# Redesigning a minibinder for an S-layer homology domain-containing protein

The target is an S-layer homology domain-containing protein from Tissierellia.

Target sequence: MVTSEDAPKLIIEDHYAYMFGYPNLTFRSDNNMTRAEATAMFARIMEQKPIIGKQYPSDFKDVKDGDWYYDAIGFMKDMGVISGYPDGTFKPDAPITRGEFAMMASKFAKLSPFSSNSFSDLQENHWAFGVINSAVSKGWVNGYPDGTFKADREITRAEVVTIVNRMLNRKADEGFVLENQHLLVQFKDINKSQWAYLNIMEATHGHDYSRKTNGIDEIWHRLNGKDFPFAVVGYFEK

Starting binder sequence: MSEAQKYMRKIIRQMLVQAKEYLLKNYGIDIDVNEVDLNDILDVSDIDEEISEDEFRYKVAVKLKEFVDDILSQ

In silico complex, binder last:
Amino acid sequence: MVTSEDAPKLIIEDHYAYMFGYPNLTFRSDNNMTRAEATAMFARIMEQKPIIGKQYPSDFKDVKDGDWYYDAIGFMKDMGVISGYPDGTFKPDAPITRGEFAMMASKFAKLSPFSSNSFSDLQENHWAFGVINSAVSKGWVNGYPDGTFKADREITRAEVVTIVNRMLNRKADEGFVLENQHLLVQFKDINKSQWAYLNIMEATHGHDYSRKTNGIDEIWHRLNGKDFPFAVVGYFEK
Amino acid sequence: MSEAQKYMRKIIRQMLVQAKEYLLKNYGIDIDVNEVDLNDILDVSDIDEEISEDEFRYKVAVKLKEFVDDILSQ
């Protein structure tokens, strides 16, 4: 299932902006993310891109031609990243849960289904048991201090960027960010004391970088203004 | 112009640069982004500032496809 050698691949080397704020200059870090929004975000960071001019119908009852997410959902279904519910719906406007996000993330890795369980609230018969424990073992997601995962909890935008940055091996250069705040998008609802601040800056700002010798920490050389186009509707490669 | 409108126009310009790169790479056509009136792509004066950025970028992409198609039909 999640162990296919043909799994879609993430763009690791180019650090484009992949998460955006709102036109009113907010990021809304504590808002829930919808299933459609998560789908579109992963489509932006995939190496595999939709073919310009090709149609990607999903056949979900609640995903209609003309909806902003229509092509992204169809493409990502075709890539095997998403699937619908037994009743033929996708529920694009529903908040995505932590378990569902972990399942979607699992499609980008060759994860072992035989992970040990780290969580008191996750049973072996849970539909996402293997993928949740595998994602934790890869260091992508964390549980809570009380030993729970809370698979049914709705995920926040701050949690999403934190997880995705770990998946992409992206870690903001704190010194650059703090020294160059005047160059950053001034989100009205985000400040540097917020726990997710650096992860938000990493996700929202394209940058040229190199790695320190530990292979983890980044040295940011400049902001480059690059972002990924909306994956399916944006007909243009970068 | 409001801060939101300035931000939306920045997004339009960034996506127009992507359209320029696409036209140059695939057709050898080099447009001057600075000579394009961004209102001809999408006039942001009527856009609800509460729109999600995903939906806003979709609206721009639709207009940019029309822009590219018009150029290619010449």
């Amino acid at each position: 299932m999640v162990t296919s050698e043909d799994a879609p691949k993430l763009i690791i080397e180019d650090h484009y902006a992949y998460m955006f704020g709102y036109p009113n200059l907010t990021f809304r870090s504590d808002n829930n993310m919808t299933r459609a929004e998560a789908t579109a975000m992963f489509a932006r960071i995939m190496e595999q891109k939709p073919i310009i001019g090709k149609q990607y119908p999903s056949d979900f009852k609640d995903v209609k031609d003309g909806d902003w997410y229509y092509d992204a959902i169809g493409f990502m279904k075709d890539m095997g990243v998403i699937s619908g519910y037994p009743d033929g719906t996708f529920k694009p406007d529903a908040p995505i849960t932590r378990g569902e996000f972990a399942m979607m993330a699992s499609k980008f890795a060759k994860l072992s289904p035989f992970s040990s369980n780290s969580f008191s609230d996750l049973q072996e018969n849970h539909w996402a048991f293997g993928v949740i424990n595998s994602a934790v073992s890869k260091g992508w997601v964390n549980g809570y201090p009380d030993g729970t995962f809370k698979a049914d909890r709705e995920i926040t935008r701050a949690e999403v960027v934190t997880i995705v940055n770990r998946m992409l091996n992206r870690k903001a250069d704190e010194g650059f960010v703090l020294e160059n705040q005047h160059l950053l998008v001034q989100f009205k609802d985000i400040n540097k004391s917020q726990w997710a601040y650096l992860n938000i800056m990493e996700a929202t700002h394209g940058h040229d970088y190199s790695r320190k010798t530990n292979g983890i920490d980044e040295i940011w050389h400049r902001l480059n203004g690059k972002d990924f186009p909306f994956a399916v509707v944006g007909y243009f490669e970068k | 112009m409001s801060e939101a409108q300035k931000y939306m126009r920045k997004i339009i310009r960034q996506m127009l640069v992507q359209a320029k790169e696409y036209l140059l790479k695939n057709y050898g056509i080099d447009i001057d982004v600075n000579e394009v009136d961004l209102n001809d792509i999408l006039d942001v004066s009527d856009i609800d500032e509460e729109i999600s950025e995903d939906e806003f970028r979709y609206k721009v992409a639709v207009k940019l496809k029309e822009f590219v198609d018009d150029i290619l039909s010449q």

Every structure here, and every gain, loss or tie, is computed rather than measured.

## Trial 1: Lys25 to tyrosine, Arg57 to valine

Giving the binder tyrosine in place of Lys25 and valine in place of Arg57 is predicted to impair binding. Lys25, in helix 1, only grazes target Glu237, whereas Arg57, in helix 2, lies against target Phe20 and forms a salt bridge with Asp227. The variant has no reliable bound structure. Losing the charge pair is a plausible cause, though the swaps are not separated. The starting design remains the parent sequence, on which the next trial builds.

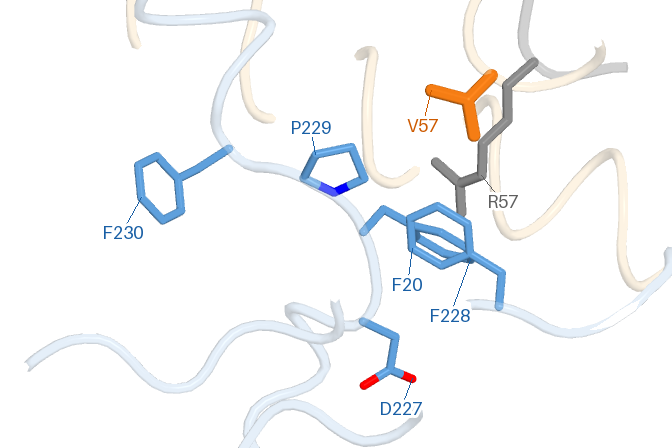
Valine (new, orange) in place of Arg57 (old, gray), with target Phe20, Asp227 and Phe230 (blue). Only one of the repeated predictions is pictured each time, with dashes for its possible hydrogen bonds; the text goes by what most predictions agree on, which may be fewer bonds.

## Trial 2: Ile51 to leucine

Leucine in place of Ile51 is expected to enhance affinity. This loop isoleucine rests on target Pro23, which leucine only brushes. The benefit may arise elsewhere: binder Ala4 now meets target Asn24, and binder Tyr7 hydrogen-bonds to the backbone of target Gly21. The swap is kept.

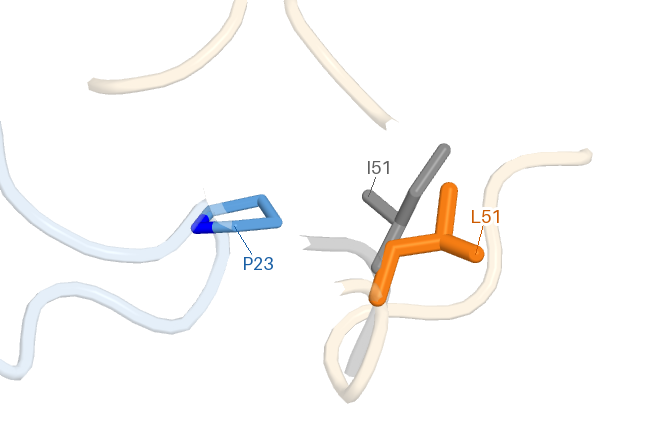
Leucine in place of Ile51, with target Pro23.

## Trial 3: Leu51 to isoleucine, Glu55 to valine

With isoleucine in place of Leu51 and valine in place of Glu55, the modelled interface improves. Valine, in helix 2, keeps glutamate's contact with target Trp68 and adds Glu37. The binder shifts, giving up the previous trial's new contacts, while its Glu53 gains a backbone hydrogen bond with target Gly21.

Only Val55 now differs from the start, so it accounts for the gain over that design, perhaps by removing a negative charge near target Glu37. This becomes the parent sequence.

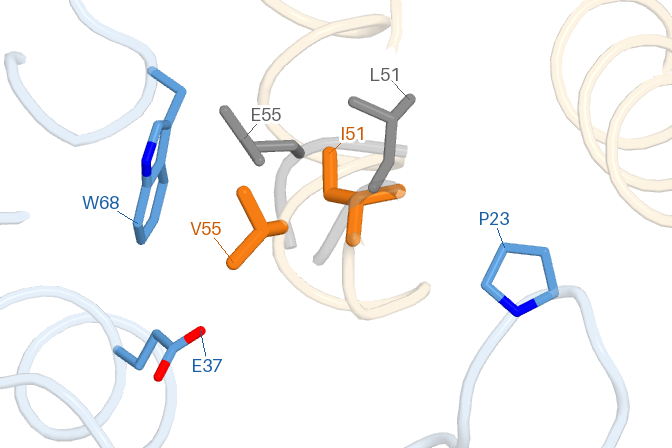
Valine in place of Glu55 and isoleucine in place of Leu51, with target Pro23, Glu37 and Trp68.

## Trial 4: Ile51 to phenylalanine, Tyr58 to isoleucine

A binder with phenylalanine in place of Ile51 and isoleucine in place of Tyr58 is less likely to bind, by the model. Phenylalanine scarcely reaches target Pro23. Ile58 touches target Trp68 and Phe230 but lacks the hydroxyl for tyrosine's hydrogen bond to the target Ala40 backbone. Either swap could be responsible, and neither is kept.

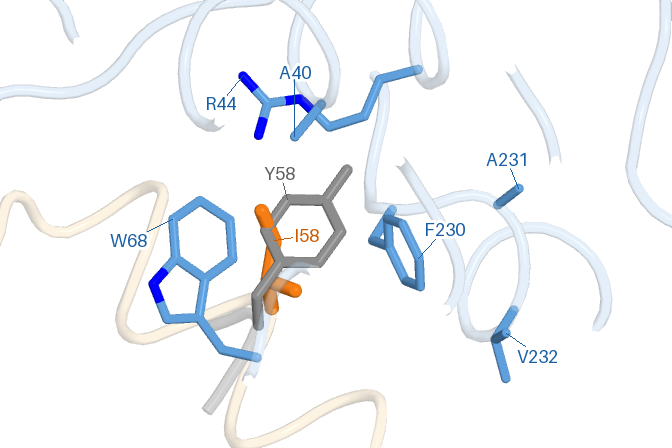
Isoleucine in place of Tyr58, with target Ala40, Trp68 and Phe230.

## Trial 5: Glu49 to isoleucine

Isoleucine in place of Glu49 is predicted to diminish binding sharply. The loop glutamate only skims target Pro23, while isoleucine settles against Asn24. The binder moves, and its Asp69 loses a hydrogen bond to target Tyr235, suggesting that this loop helps position helix 2. Glu49 stays.

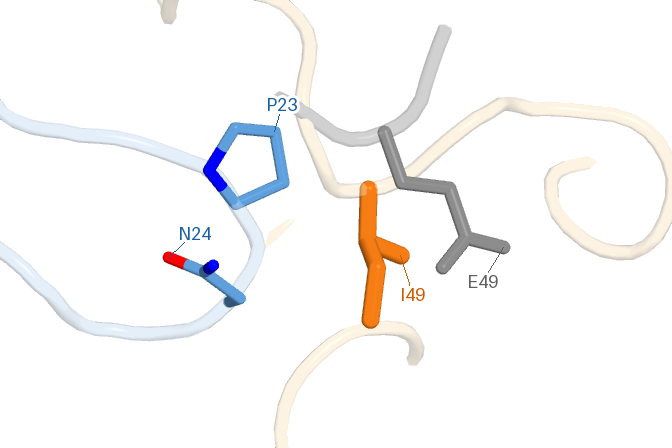
Isoleucine in place of Glu49, with target Pro23 and Asn24.

## Trial 6: Leu64 to valine

Valine in place of Leu64 is expected to reduce affinity. Both side chains reach target Phe236 from helix 2, and some packing is gained elsewhere, so the contacts do not explain the decline. The parent sequence stands.

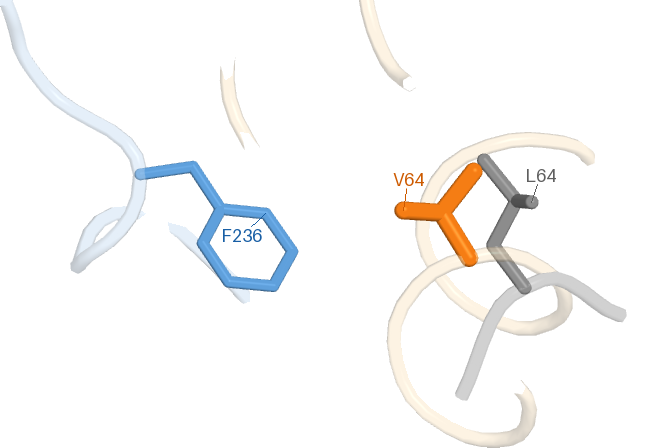
Valine in place of Leu64, with target Phe236.

## Trial 7: Tyr7 to arginine, Leu64 to asparagine

Arginine in place of Tyr7, together with asparagine in place of Leu64, is predicted to boost binding. In helix 1, arginine preserves tyrosine's packing against target Pro23, hydrogen-bonds to that residue's backbone and reaches Leu25. Its long stem and hydrogen-donating tip seem suited to this target loop. Binder Glu53 also gains packing along target Gly21 to Pro23, while Asn64 gives up target Phe236. Neither swap can be credited alone, and both enter the parent sequence.

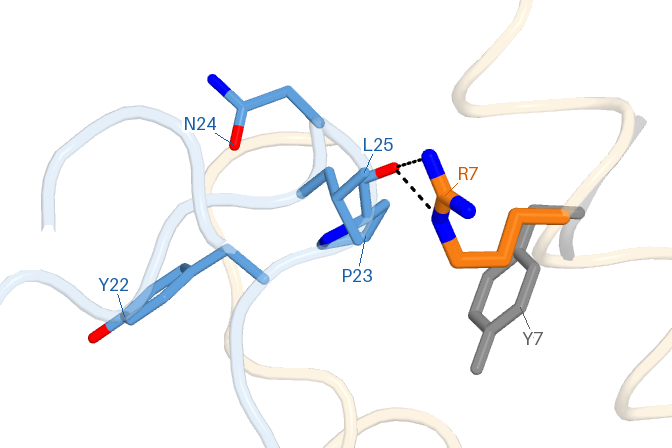
Arginine in place of Tyr7, with target Pro23, Asn24 and Leu25.

## Trial 8: Ala4 to tyrosine, Glu49 to isoleucine

With tyrosine in place of Ala4 and isoleucine in place of Glu49, the design is far less likely to bind, by the model. Ala4 sits against target Pro23, which Glu49 just brushes. The variant cannot be placed with confidence. Tyrosine may crowd the target loop, but Ile49 alone was already damaging in an earlier parent sequence. Both swaps are dropped.

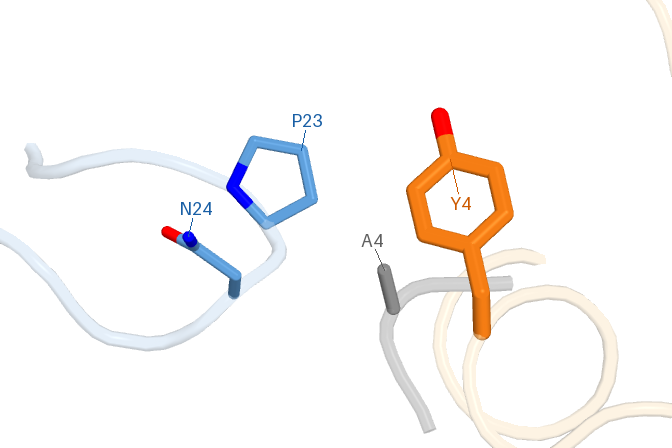
Tyrosine in place of Ala4, overlaid on the earlier design's pose, with target Pro23 and Asn24.

## Trial 9: Arg57 to tyrosine, Ala61 to proline

Tyrosine in place of Arg57 and proline in place of Ala61 are predicted to impair binding severely. Both original residues touch target Phe230, and no dependable complex emerges for the variant. Tyrosine cannot form the salt bridge to target Asp227, and proline probably distorts helix 2. Neither is retained.

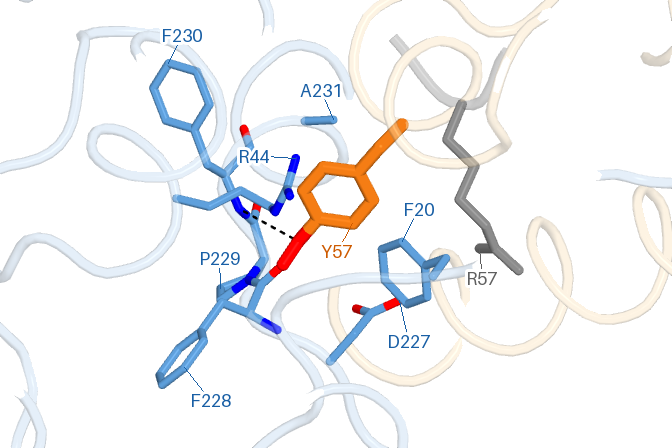
Tyrosine in place of Arg57, with target Phe20, Asp227 and Phe230.

## Trial 10: Ala4 to arginine

The modelled interface deteriorates with arginine in place of Ala4. Arginine keeps alanine's contact with target Pro23 and adds Asn24, so the contacts offer no clear cause. Alanine stays.

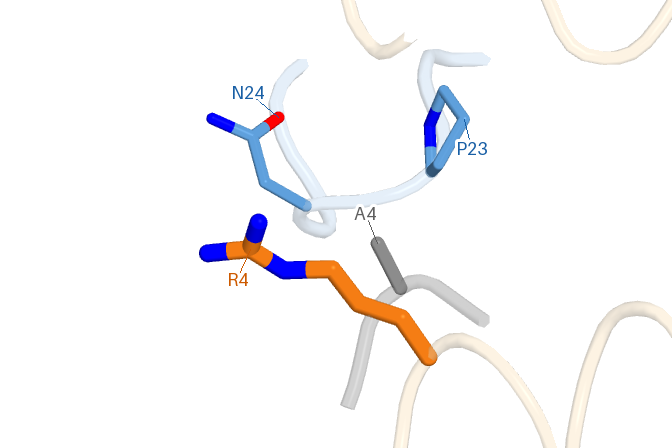
Arginine in place of Ala4, with target Pro23 and Asn24.

## Trial 11: Glu21 to aspartate, Arg57 to proline

Aspartate in place of Glu21 and proline in place of Arg57 are expected to reduce affinity greatly. Neither new residue holds a stable contact. Glu21 hardly reached target Lys238, so losing arginine's salt bridge and aromatic packing, and putting proline in a helix, seem the likelier causes. The binder also shifts, and its Arg7 loses packing with target Pro23 and Leu25. The parent sequence is unchanged.

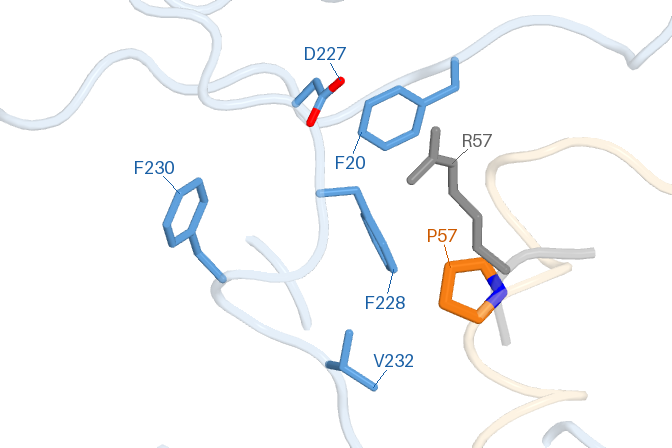
Proline in place of Arg57, with target Phe20, Asp227 and Phe230.

## Trial 12: Ala61 to tryptophan

Tryptophan in place of Ala61 is predicted to diminish binding. Alanine nestles against target Phe230, whereas the indole lies along Val233, Gly234 and Tyr235, perhaps because it is too large for that space. Binder Arg7 also loses packing with target Pro23. The swap is discarded.

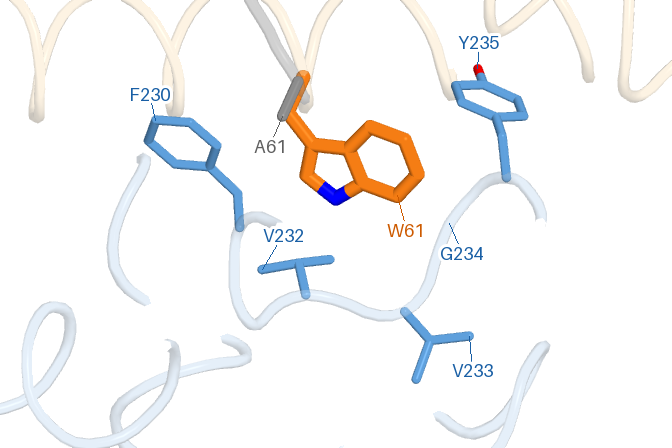
Tryptophan in place of Ala61, with target Phe230, Val233, Gly234 and Tyr235.

## Trial 13: Arg7 to leucine, Glu50 to tryptophan

With leucine in place of Arg7 and tryptophan in place of Glu50, the modelled interface deteriorates markedly. Leucine only grazes target Pro23 and cannot supply arginine's hydrogen bond. Tryptophan leans on target Arg28, where glutamate formed a salt bridge. Both polar losses probably contribute, and the parent sequence stands.

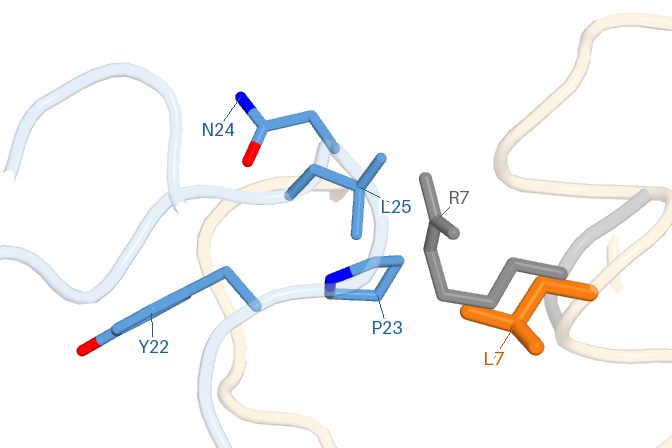
Leucine in place of Arg7, with target Pro23 and Leu25.

## Trial 14: Lys65 to proline

Proline in place of Lys65 is predicted to impair binding heavily. Lysine spans target Val232 and Tyr235, while proline keeps only Tyr235 as the binder moves. Lacking a backbone amide hydrogen, proline may bend helix 2. Lysine is retained.

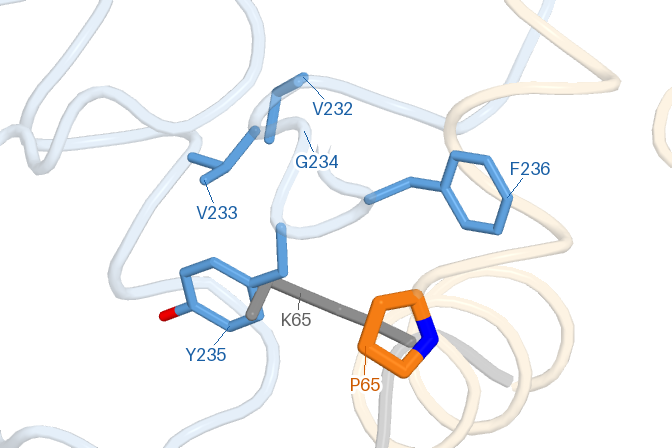
Proline in place of Lys65, with target Val232 and Tyr235.

## Trial 15: Glu53 to leucine

Leucine in place of Glu53 is expected to leave affinity about the same. Leucine loses target Phe20 but still lies along Gly21 to Pro23. The hydrogen bond to target Gly21 joins two backbones and survives, which may explain the tolerance. The parent sequence keeps glutamate.

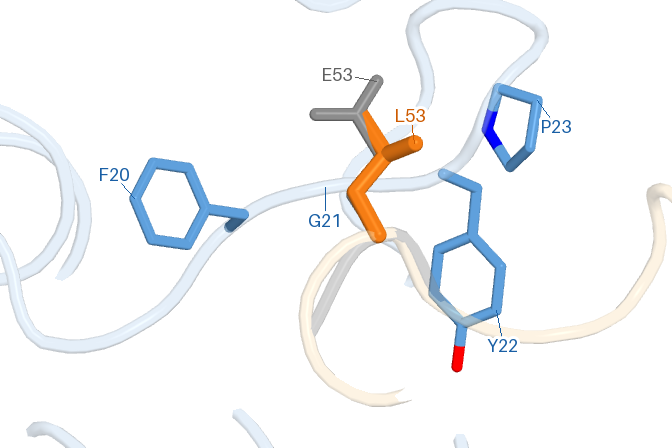
Leucine in place of Glu53, with target Phe20 through Pro23.

## Trial 16: Glu50 to arginine, Glu53 to glutamine

Arginine in place of Glu50 and glutamine in place of Glu53 make the design much less likely to bind, by the model. Gln53 keeps glutamate's contacts and adds a hydrogen bond to the target Tyr22 backbone. Arg50 breaks the salt bridge and brings a like charge near target Arg28, making it the likelier cause, though it is not tested alone. Neither swap is kept.

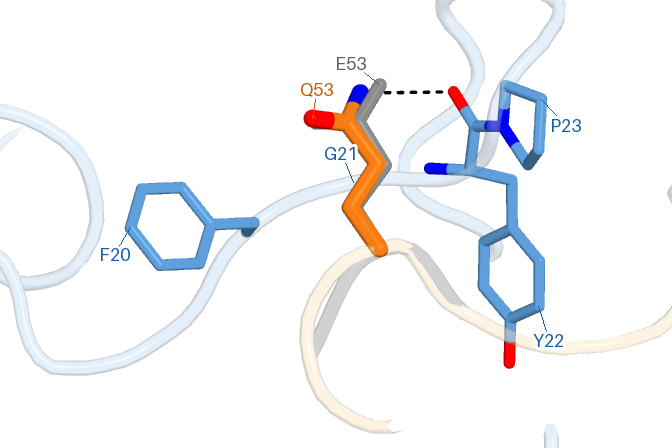
Glutamine in place of Glu53, with target Phe20 through Pro23.

## Trial 17: Ser52 to valine

Valine in place of Ser52 is predicted to diminish binding drastically. Serine rests against target Tyr22, and the variant's placement is uncertain. Serine often caps the start of a helix, so branched, nonpolar valine may unsettle helix 2 or simply fit poorly. Serine stays.

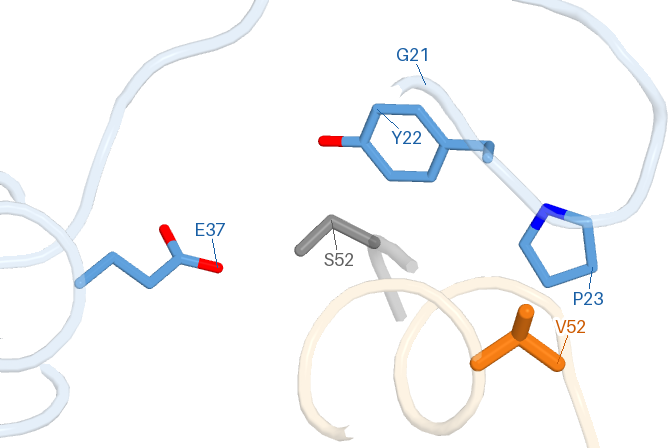
Valine in place of Ser52, overlaid on the earlier design's pose, with target Tyr22 and Glu37.

## Trial 18: Ala19 to isoleucine

Isoleucine in place of Ala19 leaves predicted binding essentially unchanged. Alanine, in helix 1, touches target Tyr235 and hydrogen-bonds to it through the binder backbone. Isoleucine only skims that residue, suggesting the contact is dispensable. The swap is not adopted.

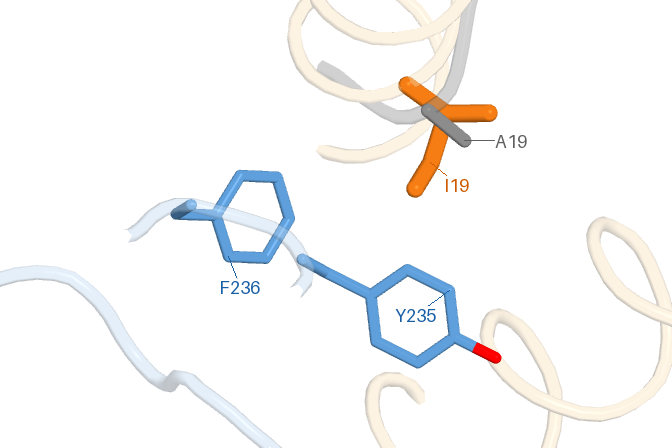
Isoleucine in place of Ala19, with target Tyr235 and Phe236.

## The resulting design

The best design comes from trial 7, with arginine in place of Tyr7, valine in place of Glu55 and asparagine in place of Leu64. Its interface is confidently modelled, and it is predicted to bind far better than the start.

Final sequence: MSEAQKRMRKIIRQMLVQAKEYLLKNYGIDIDVNEVDLNDILDVSDIDEEISEDVFRYKVAVKNKEFVDDILSQ

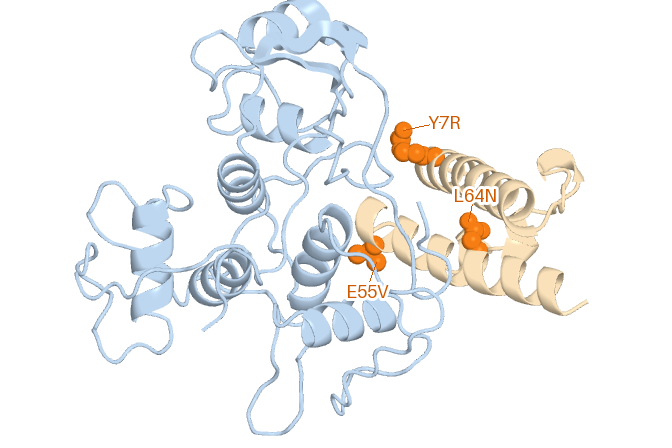
The final complex, with the target pale blue, the binder pale orange and side chains that differ from the start as orange spheres.

## What this target wants

Along the target's Phe20 to Arg28 loop, the predictions favor a long hydrogen-bond donor at binder position 7 and an acid at 50, although both were changed only in paired swaps. They also favor small residues at 4 and 52, and glutamate over isoleucine at 49. Position 53 bonds through its backbone and tolerates leucine.

On helix 2, the predictions favor uncharged valine at 55 beside target Glu37 and Trp68, and small alanine at 61 against target Phe230. Paired swaps support keeping Arg57 for target Asp227 and Phe20, and Tyr58 for target Ala40 and Trp68. The predictions argue against proline in this helix, bulk at 4 or 61, and giving up the salt bridges to target Arg28 and Asp227.